# An antibody against a TusA family sulfurtransferase

How does an antibody hold a surface that is both greasy and charged? At this site, exposed hydrocarbon and a methionine lie among acidic and basic side chains. Covering the nonpolar parts sheds water favorably, but any charge buried along the way needs a partner.

Our target is a TusA family sulfurtransferase from Argonema: MSNPALSTPDAHLDLRGTPCPINFVRTKLRLEQMSQGSLLEVWLDPGEPIEQVPDSLVMEGYQLEQVEDRNGFFAILVRRPLD

We start from an antibody Fv: VH: EVQLVESGGGLIQPGGSLRLSCAASGLTGGLGVMSWVRQAPGKGLEWVSVIYERGKAKYADSVKGRFTISRDNSKNTLYLQMNSLRAEDTAVYYCARRVASKVSWGQGTLVTVSS VL: DIQMTQSPSSLSASVGDRVTITCQASQDVYILLNWYQQKPGKAPKLLIYDANKLRTGVPSRFSGSGSGTDFTFTISSLQPEDIATYYCQQSISYPKTFGQGTRLEIK

Predicted starting complex, target first:
Amino acid sequence: MSNPALSTPDAHLDLRGTPCPINFVRTKLRLEQMSQGSLLEVWLDPGEPIEQVPDSLVMEGYQLEQVEDRNGFFAILVRRPLD
Amino acid sequence: EVQLVESGGGLIQPGGSLRLSCAASGLTGGLGVMSWVRQAPGKGLEWVSVIYERGKAKYADSVKGRFTISRDNSKNTLYLQMNSLRAEDTAVYYCARRVASKVSWGQGTLVTVSS
Amino acid sequence: DIQMTQSPSSLSASVGDRVTITCQASQDVYILLNWYQQKPGKAPKLLIYDANKLRTGVPSRFSGSGSGTDFTFTISSLQPEDIATYYCQQSISYPKTFGQGTRLEIK
Repeated sequence: MSNPALSTPDAHLDLRGTPCPINFVRTKLRLEQMSQGSLLEVWLDPGEPIEQVPDSLVMEGYQLEQVEDRNGFFAILVRRPLD
Repeated sequence: EVQLVESGGGLIQPGGSLRLSCAASGLTGGLGVMSWVRQAPGKGLEWVSVIYERGKAKYADSVKGRFTISRDNSKNTLYLQMNSLRAEDTAVYYCARRVASKVSWGQGTLVTVSS
Repeated sequence: DIQMTQSPSSLSASVGDRVTITCQASQDVYILLNWYQQKPGKAPKLLIYDANKLRTGVPSRFSGSGSGTDFTFTISSLQPEDIATYYCQQSISYPKTFGQGTRLEIK
């Protein structure tokens, strides 16, 4: 079970209402603008966004640290790796 | 600096099997996302397979059902099990490591499938 | 699968010439397009990622542009060491497909 609150992110990106794959592209581009090791909180709609965006990020080598159900949307924590 | 060294290539008859290895060194944070990419003699680059940290894998249609990608995180080694080999599988096989925008490649190992 | 088509398949140019290679994707790949250089007998080397970002240590004569489905790779002043085959690759989805390659030679 995830803890009741997310870790403190370095930035926040609200992608509710944003369809795939644009939501993935925007997340990746935001992470690349942040320092290595930075943590980004992203909000995603249920359905295709939460089913696909986390997998796409992991397949690009970003670190998915937490997923939290926020009763109507999801919050994910994604870390830009140190390399 | 990250170094990737492939091994296990060679000459095999059609229908045979080979297992390729890719040993990684100089890593900061494990294997990351690992891929196999191949290049037939005189031809272009063809993506073959990918595996990520938790073991989920994807395959090109041309190898699905015949090739299996795997990894041993304790040994920092990537594998490609190639079964039911065909002449069209003849290629130099490269392993590649991706961490965000950073990509490292090995030197490749030659697989020749011929009677 | 997303198909990547490069043009031309080969070209010859003189030292100092401006060289342009194009790449077309069968679907929108946004800016997620890479350019690789491969010299004979060597592994591919990433030059440009995300359409126009130069990898650290890559000479500034190399550049990329485009978005969506149409992309261009340029060498502003060709040098003898630029003899290679160049590949584009989309990186939005698996399989991360490559173009067929462009063989560049010096006249």

No binding was measured, so every structure and outcome here comes from prediction. Numbering is sequential along each chain. Antibody residues are labelled heavy-chain or light-chain, and all others belong to the target.

## CDR-H2 and the helix bearing Met59

We begin with heavy-chain Tyr52Phe, which removes the hydroxyl from a ring resting against the target's Val58 and Met59. The predicted effect is negative, and the starting design remains the running best. The variant cannot be placed on the target with confidence, so we have no contacts to explain the loss.

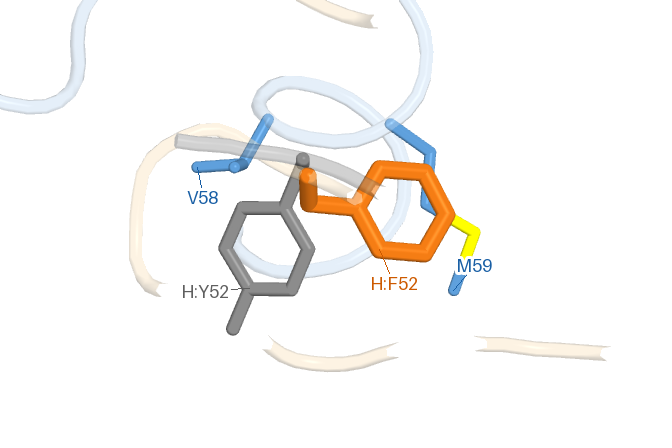
Heavy-chain Tyr52Phe beside Val58 and Met59, with the old side chain gray, the new one orange and target residues blue. These views use one predicted model apiece and draw its polar contacts as dashes; the description keeps to bonds found in a majority of the models.

Heavy-chain Tyr52Thr replaces that same ring with a short, branched side chain. Computed binding goes up sharply, and this becomes the running best. Threonine still touches Val58 and Met59. With the partners unchanged, we might infer that a compact residue fits against this helix more comfortably than a ring.

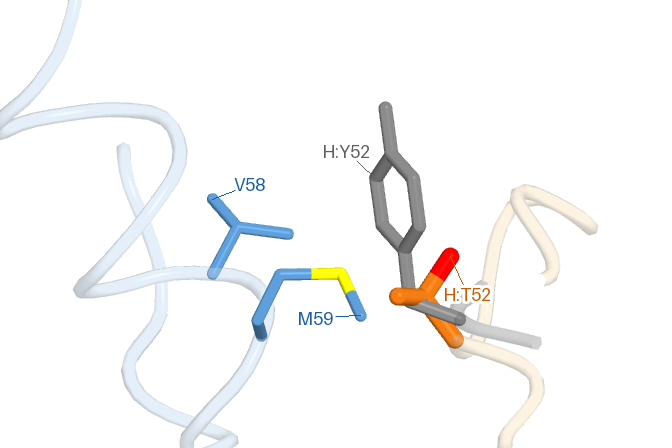
Heavy-chain Tyr52Thr beside the target's Val58 and Met59.

## The heavy chain and the target's C-terminal end

Next is heavy-chain Gly29Ser, at a CDR-H1 position with no steady target contact. Computed binding stays about level, and we leave the mutation behind. Serine only grazes Leu82, probably too lightly to matter, while light-chain Ile92 picks up Val25.

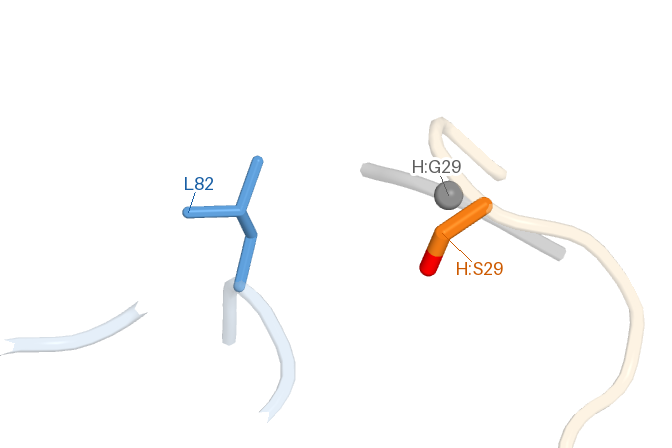
Heavy-chain Gly29Ser near the target's Leu82.

In CDR-H3, heavy-chain Lys102Ser shortens a side chain lying against Asp83. The predicted effect is neutral, so the running best stands. Serine hardly reaches Asp83, heavy-chain Ala100 loses its backbone hydrogen bond to Glu60, and heavy-chain Lys56 gains contact with Met59. The lysine at heavy-chain 102 seems to contribute little, despite the nearby acid.

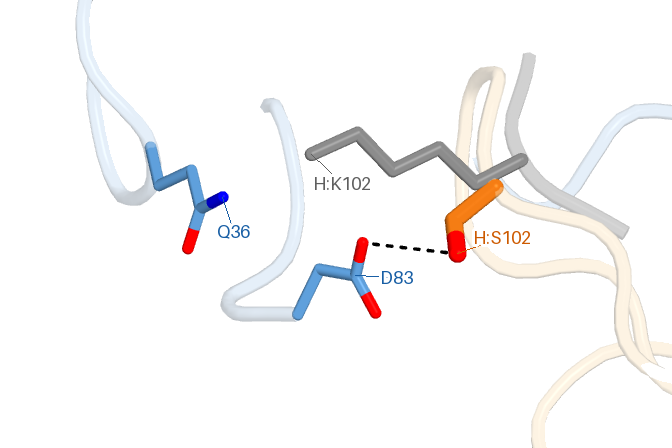
Heavy-chain Lys102Ser with the target's Gln36 and Asp83.

Now we combine heavy-chain Thr28Asp, Thr52Ile and Ala100Ser with light-chain Tyr30His. Heavy-chain Thr28 has no steady partner, heavy-chain Thr52 meets Val58 and Met59, and heavy-chain Ala100 touches Tyr62 and Pro81 while bonding to Glu60's backbone. Light-chain Tyr30 covers Pro21, Ile22 and Val25.

The variant comes out roughly even in the prediction and is set aside. Isoleucine keeps threonine's partners, aspartate skims Asp83, and serine hydrogen-bonds to Glu32 and Arg80, but histidine retains only Val25. Gains and losses may cancel.

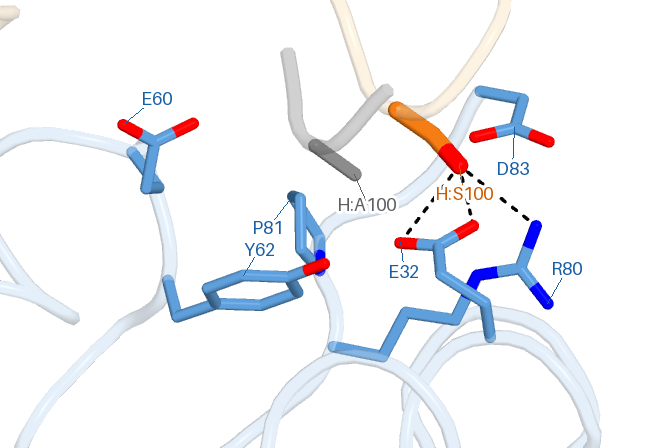
Heavy-chain Ala100Ser among the target's Glu32, Glu60, Tyr62, Arg80, Pro81 and Asp83.

Heavy-chain Lys102Asn takes us back to the lysine against Asp83. Computed binding hardly moves, and we keep the lysine. Asparagine holds the contact and adds a hydrogen bond to Asp83, but such a bond may merely replace one with water.

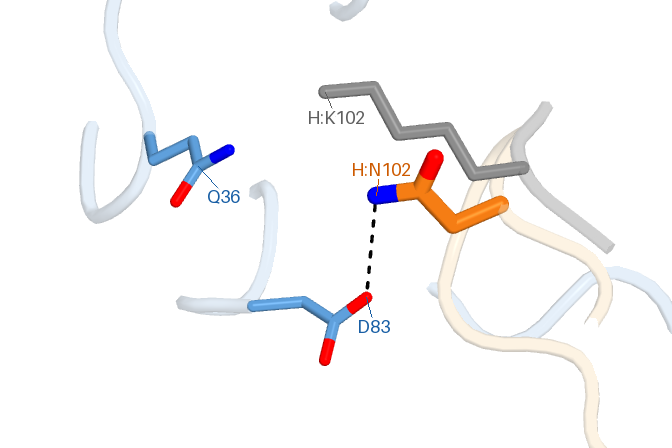
Heavy-chain Lys102Asn with the target's Gln36 and Asp83.

The next variant carries heavy-chain Val99His, Ala100Arg and Ser101His, plus light-chain Lys53Asn. The valine touches Pro81, and the alanine meets Glu60, Tyr62 and Pro81. The serine brushes Lys28, Glu32 and Tyr62, and the lysine brushes Glu32.

The set is expected neither to help nor to hurt, and is dropped. Heavy-chain His99 hydrogen-bonds to Leu82's backbone and heavy-chain His101 to Glu32, while asparagine finds no steady partner. Arginine forms a salt bridge with Glu32 but also crowds Arg80, so repulsion may offset the attraction.

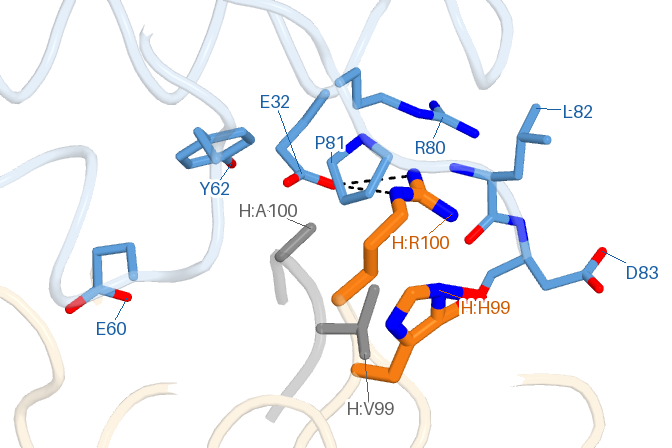
Heavy-chain Ala100Arg and Val99His with the target's Glu32, Glu60, Tyr62, Arg80, Pro81, Leu82 and Asp83.

## The light chain across both helices

Light-chain Asp50Ala removes the CDR-L2 carboxylate that forms a salt bridge with Lys28. This variant is expected to be a much weaker binder, and we discard it. Alanine makes no steady contact, the antibody shifts on the target, and heavy-chain Ala100 loses its backbone bond to Glu60. Because the mutation is made alone, we can reasonably infer that this charge pair helps anchor the complex.

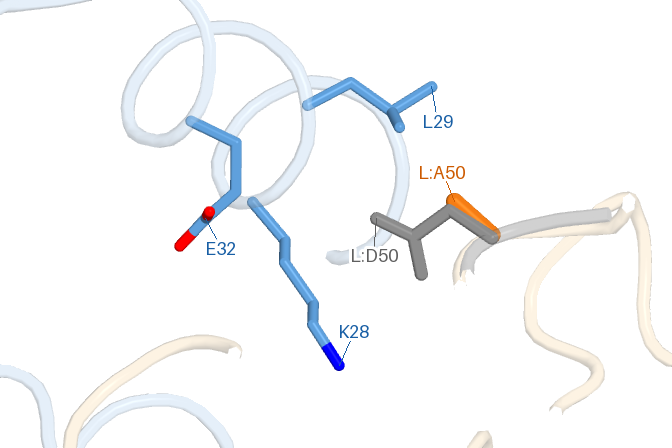
Light-chain Asp50Ala facing the target's Lys28, Leu29 and Glu32.

In CDR-L3, light-chain Tyr94Phe alters a residue that leans on Met59 and hydrogen-bonds to its backbone. The prediction is essentially unchanged, and tyrosine stays. Phenylalanine gives up the hydrogen bond but still covers Met59, suggesting that the hydroxyl is dispensable.

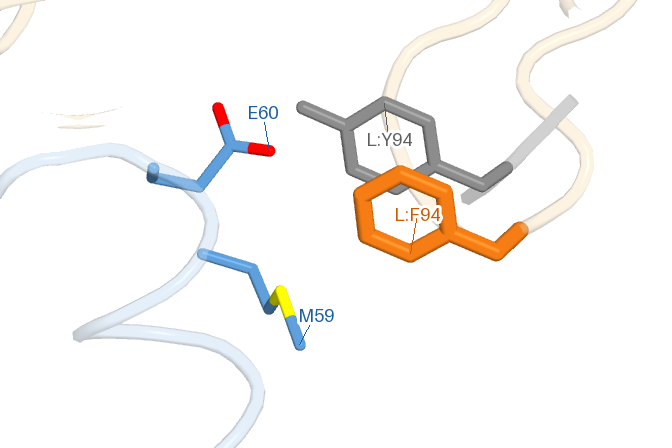
Light-chain Tyr94Phe beside the target's Met59 and Glu60.

Now take heavy-chain Arg98Val and Ser101Asp with light-chain Ile92Leu and Tyr94Asp. The arginine lies against Glu60, the serine lightly touches Lys28, Glu32 and Tyr62, the isoleucine meets Pro21, and the tyrosine holds Met59.

This variant comes out far behind in the prediction and goes no further. Heavy-chain Asp101 gains a salt bridge with Arg80, but valine loses Glu60, leucine only skims Phe24 and Val25, and light-chain Asp94 scarcely reaches Met59. The bridge from light-chain Asp50 to Lys28 also disappears. That loss and the uncovering of Met59 are plausible causes, though we cannot single out a mutation.

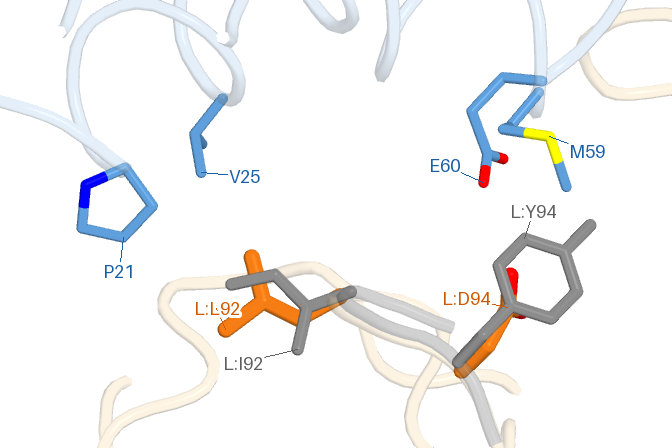
Light-chain Ile92Leu and Tyr94Asp with the target's Pro21, Val25, Met59 and Glu60.

## The rim and the center of the site

We next combine heavy-chain Gly29Ser, Gly32Gln and Lys102Ser with light-chain Ile31Val. Neither glycine has a steady partner, the lysine touches Asp83, and the isoleucine sits against Leu29.

Computed binding goes up, and we carry the whole set into a new running best. Heavy-chain Ser29 now hydrogen-bonds to Leu82's backbone, glutamine brushes Pro81 and Leu82, valine keeps Leu29, and heavy-chain Ser102 lets go of the target. A hydrogen bond to Glu60's backbone now comes from heavy-chain Arg98 instead of heavy-chain Ala100. Both serine mutations were neutral alone, so the gain may come from the other mutations or from the combination.

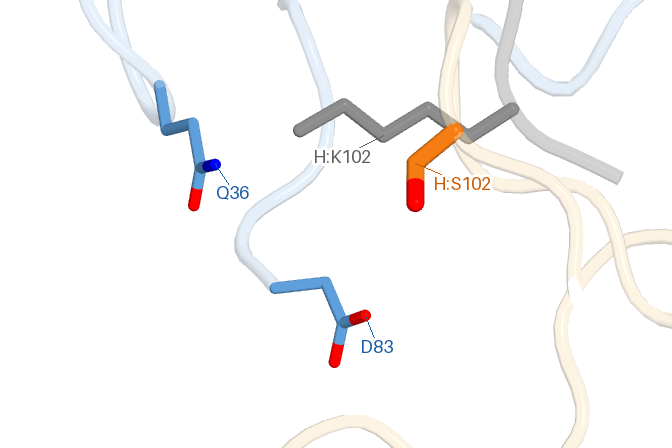
Heavy-chain Lys102Ser with the target's Gln36 and Asp83.

On this background come heavy-chain Ser29Pro and Thr52Ser with light-chain Val31Trp and Ser91Val. In that order, the old residues bond to Leu82's backbone, touch Met59, touch Leu29 and graze Glu60.

The predicted effect is strongly negative, so none is kept. Proline loses Leu82, the new serine retains Met59, tryptophan spreads across Val25 and Leu29, and the new valine still just grazes Glu60. Heavy-chain Arg98 leaves Glu60 and approaches the like-charged Lys28. Perhaps added bulk disturbs the charge pairing, at a cost that a new bridge from heavy-chain Lys58 to Asp55 cannot repay.

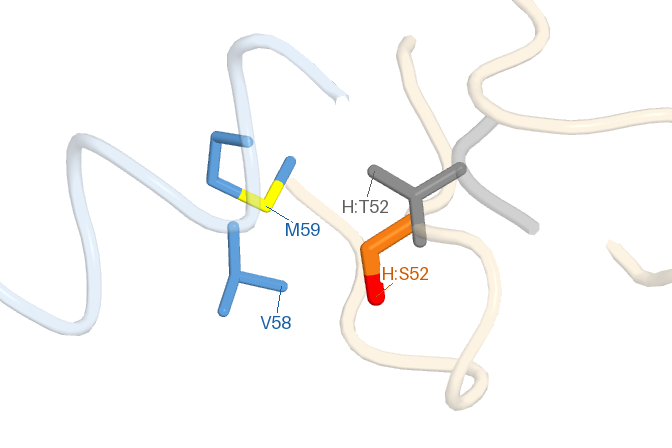
Heavy-chain Thr52Ser beside the target's Val58 and Met59.

Another variant joins heavy-chain Val33Arg, Lys58Arg and Arg97Lys with light-chain Leu32Ala. The valine sits at the edge of Met59, Glu60 and Gly61, the lysine rests on Met59, the arginine pairs with Asp83, and the leucine lies along Lys28.

Computed binding goes down steeply, and the running best holds. No reliable arrangement of the complex emerges. A long, charged arginine may not fit where the valine sat, but that is conjecture.

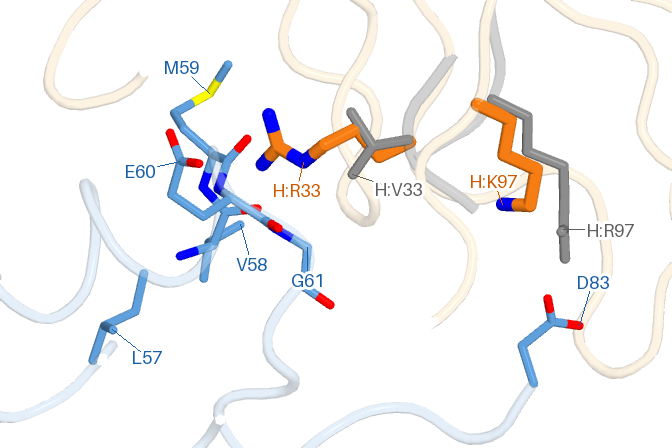
Heavy-chain Val33Arg and Arg97Lys, overlaid on the earlier design's pose, with the target's Leu57, Val58, Met59, Glu60, Gly61 and Asp83.

Heavy-chain Lys56Thr changes a CDR-H2 residue that now rests against Met59. We see no clear predicted effect, and lysine stays. Threonine maintains the contact, so the positive charge appears unnecessary here.

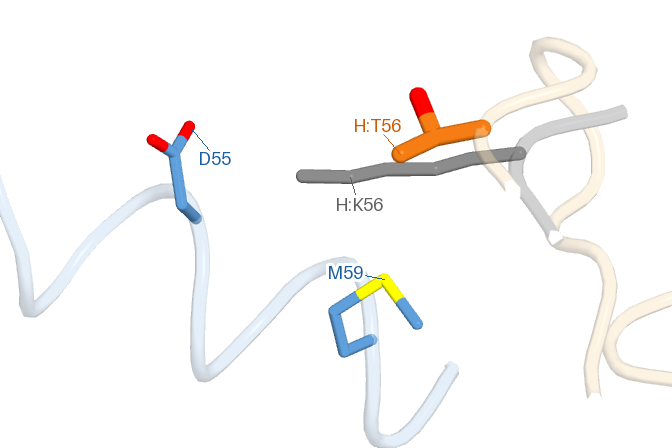
Heavy-chain Lys56Thr with the target's Asp55 and Met59.

Heavy-chain Lys56Thr returns alongside heavy-chain Gln32Arg and Val99Gly and light-chain Lys96Arg. Besides that lysine on Met59, we are replacing a glutamine brushing Pro81 and Leu82, a valine against Pro81 and Asp83, and a lysine paired with Glu60.

The variant ties with the running best in the prediction and is not adopted. Threonine keeps Met59, and light-chain Arg96 preserves the salt bridge. Heavy-chain Arg32 bonds to Leu82's backbone as heavy-chain Ser29 releases it. Glycine gives up Pro81, while heavy-chain Ala100 gains Gln36, Arg80 and Asp83. The contacts seem to be traded evenly.

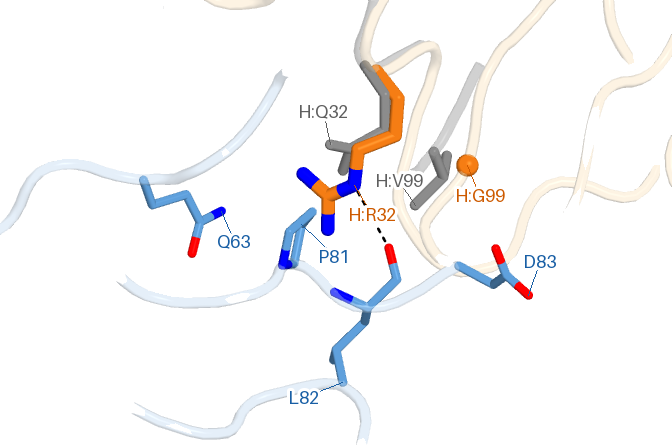
Heavy-chain Gln32Arg and Val99Gly with the target's Gln63, Pro81, Leu82 and Asp83.

## The interface as a whole

The best design carries heavy-chain Gly29Ser, Gly32Gln, Tyr52Thr and Lys102Ser with light-chain Ile31Val. Its interface is modelled with confidence, and it is expected to be a much stronger binder than the starting design.

Its sequence is: VH: EVQLVESGGGLIQPGGSLRLSCAASGLTSGLQVMSWVRQAPGKGLEWVSVITERGKAKYADSVKGRFTISRDNSKNTLYLQMNSLRAEDTAVYYCARRVASSVSWGQGTLVTVSS VL: DIQMTQSPSSLSASVGDRVTITCQASQDVYVLLNWYQQKPGKAPKLLIYDANKLRTGVPSRFSGSGSGTDFTFTISSLQPEDIATYYCQQSISYPKTFGQGTRLEIK

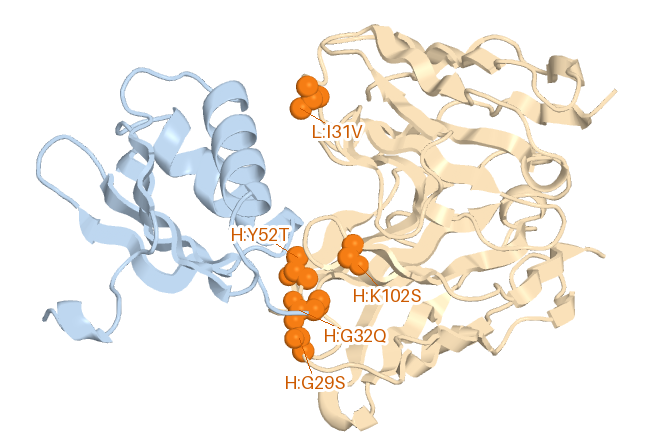
The final complex, with the target pale blue, the binder pale orange and side chains that differ from the start as orange spheres.

So what does this target want? The predictions favor nonpolar contact around Met59, from a compact threonine at heavy-chain 52 and an aromatic ring at light-chain 94, supported by heavy-chain 56 and 58. On the other helix, light-chain Tyr30, Val31 and Ile92 cover Pro21, Ile22, Val25 and Leu29.

They also favor matched charges, most clearly an acid at light-chain 50 facing Lys28. The best design meets Glu60 with basic residues at heavy-chain 98 and light-chain 96, and Asp83 with heavy-chain Arg97, although these positions were never tested alone. Extra hydrogen bonds at the rim do not reliably improve the prediction.

The predictions argue against a ring at heavy-chain 52 and against losing the Lys28 salt bridge. More tentatively, since the evidence comes from combined mutations, they disfavor an acid at light-chain 94 and bulky residues at light-chain 31 or heavy-chain 33.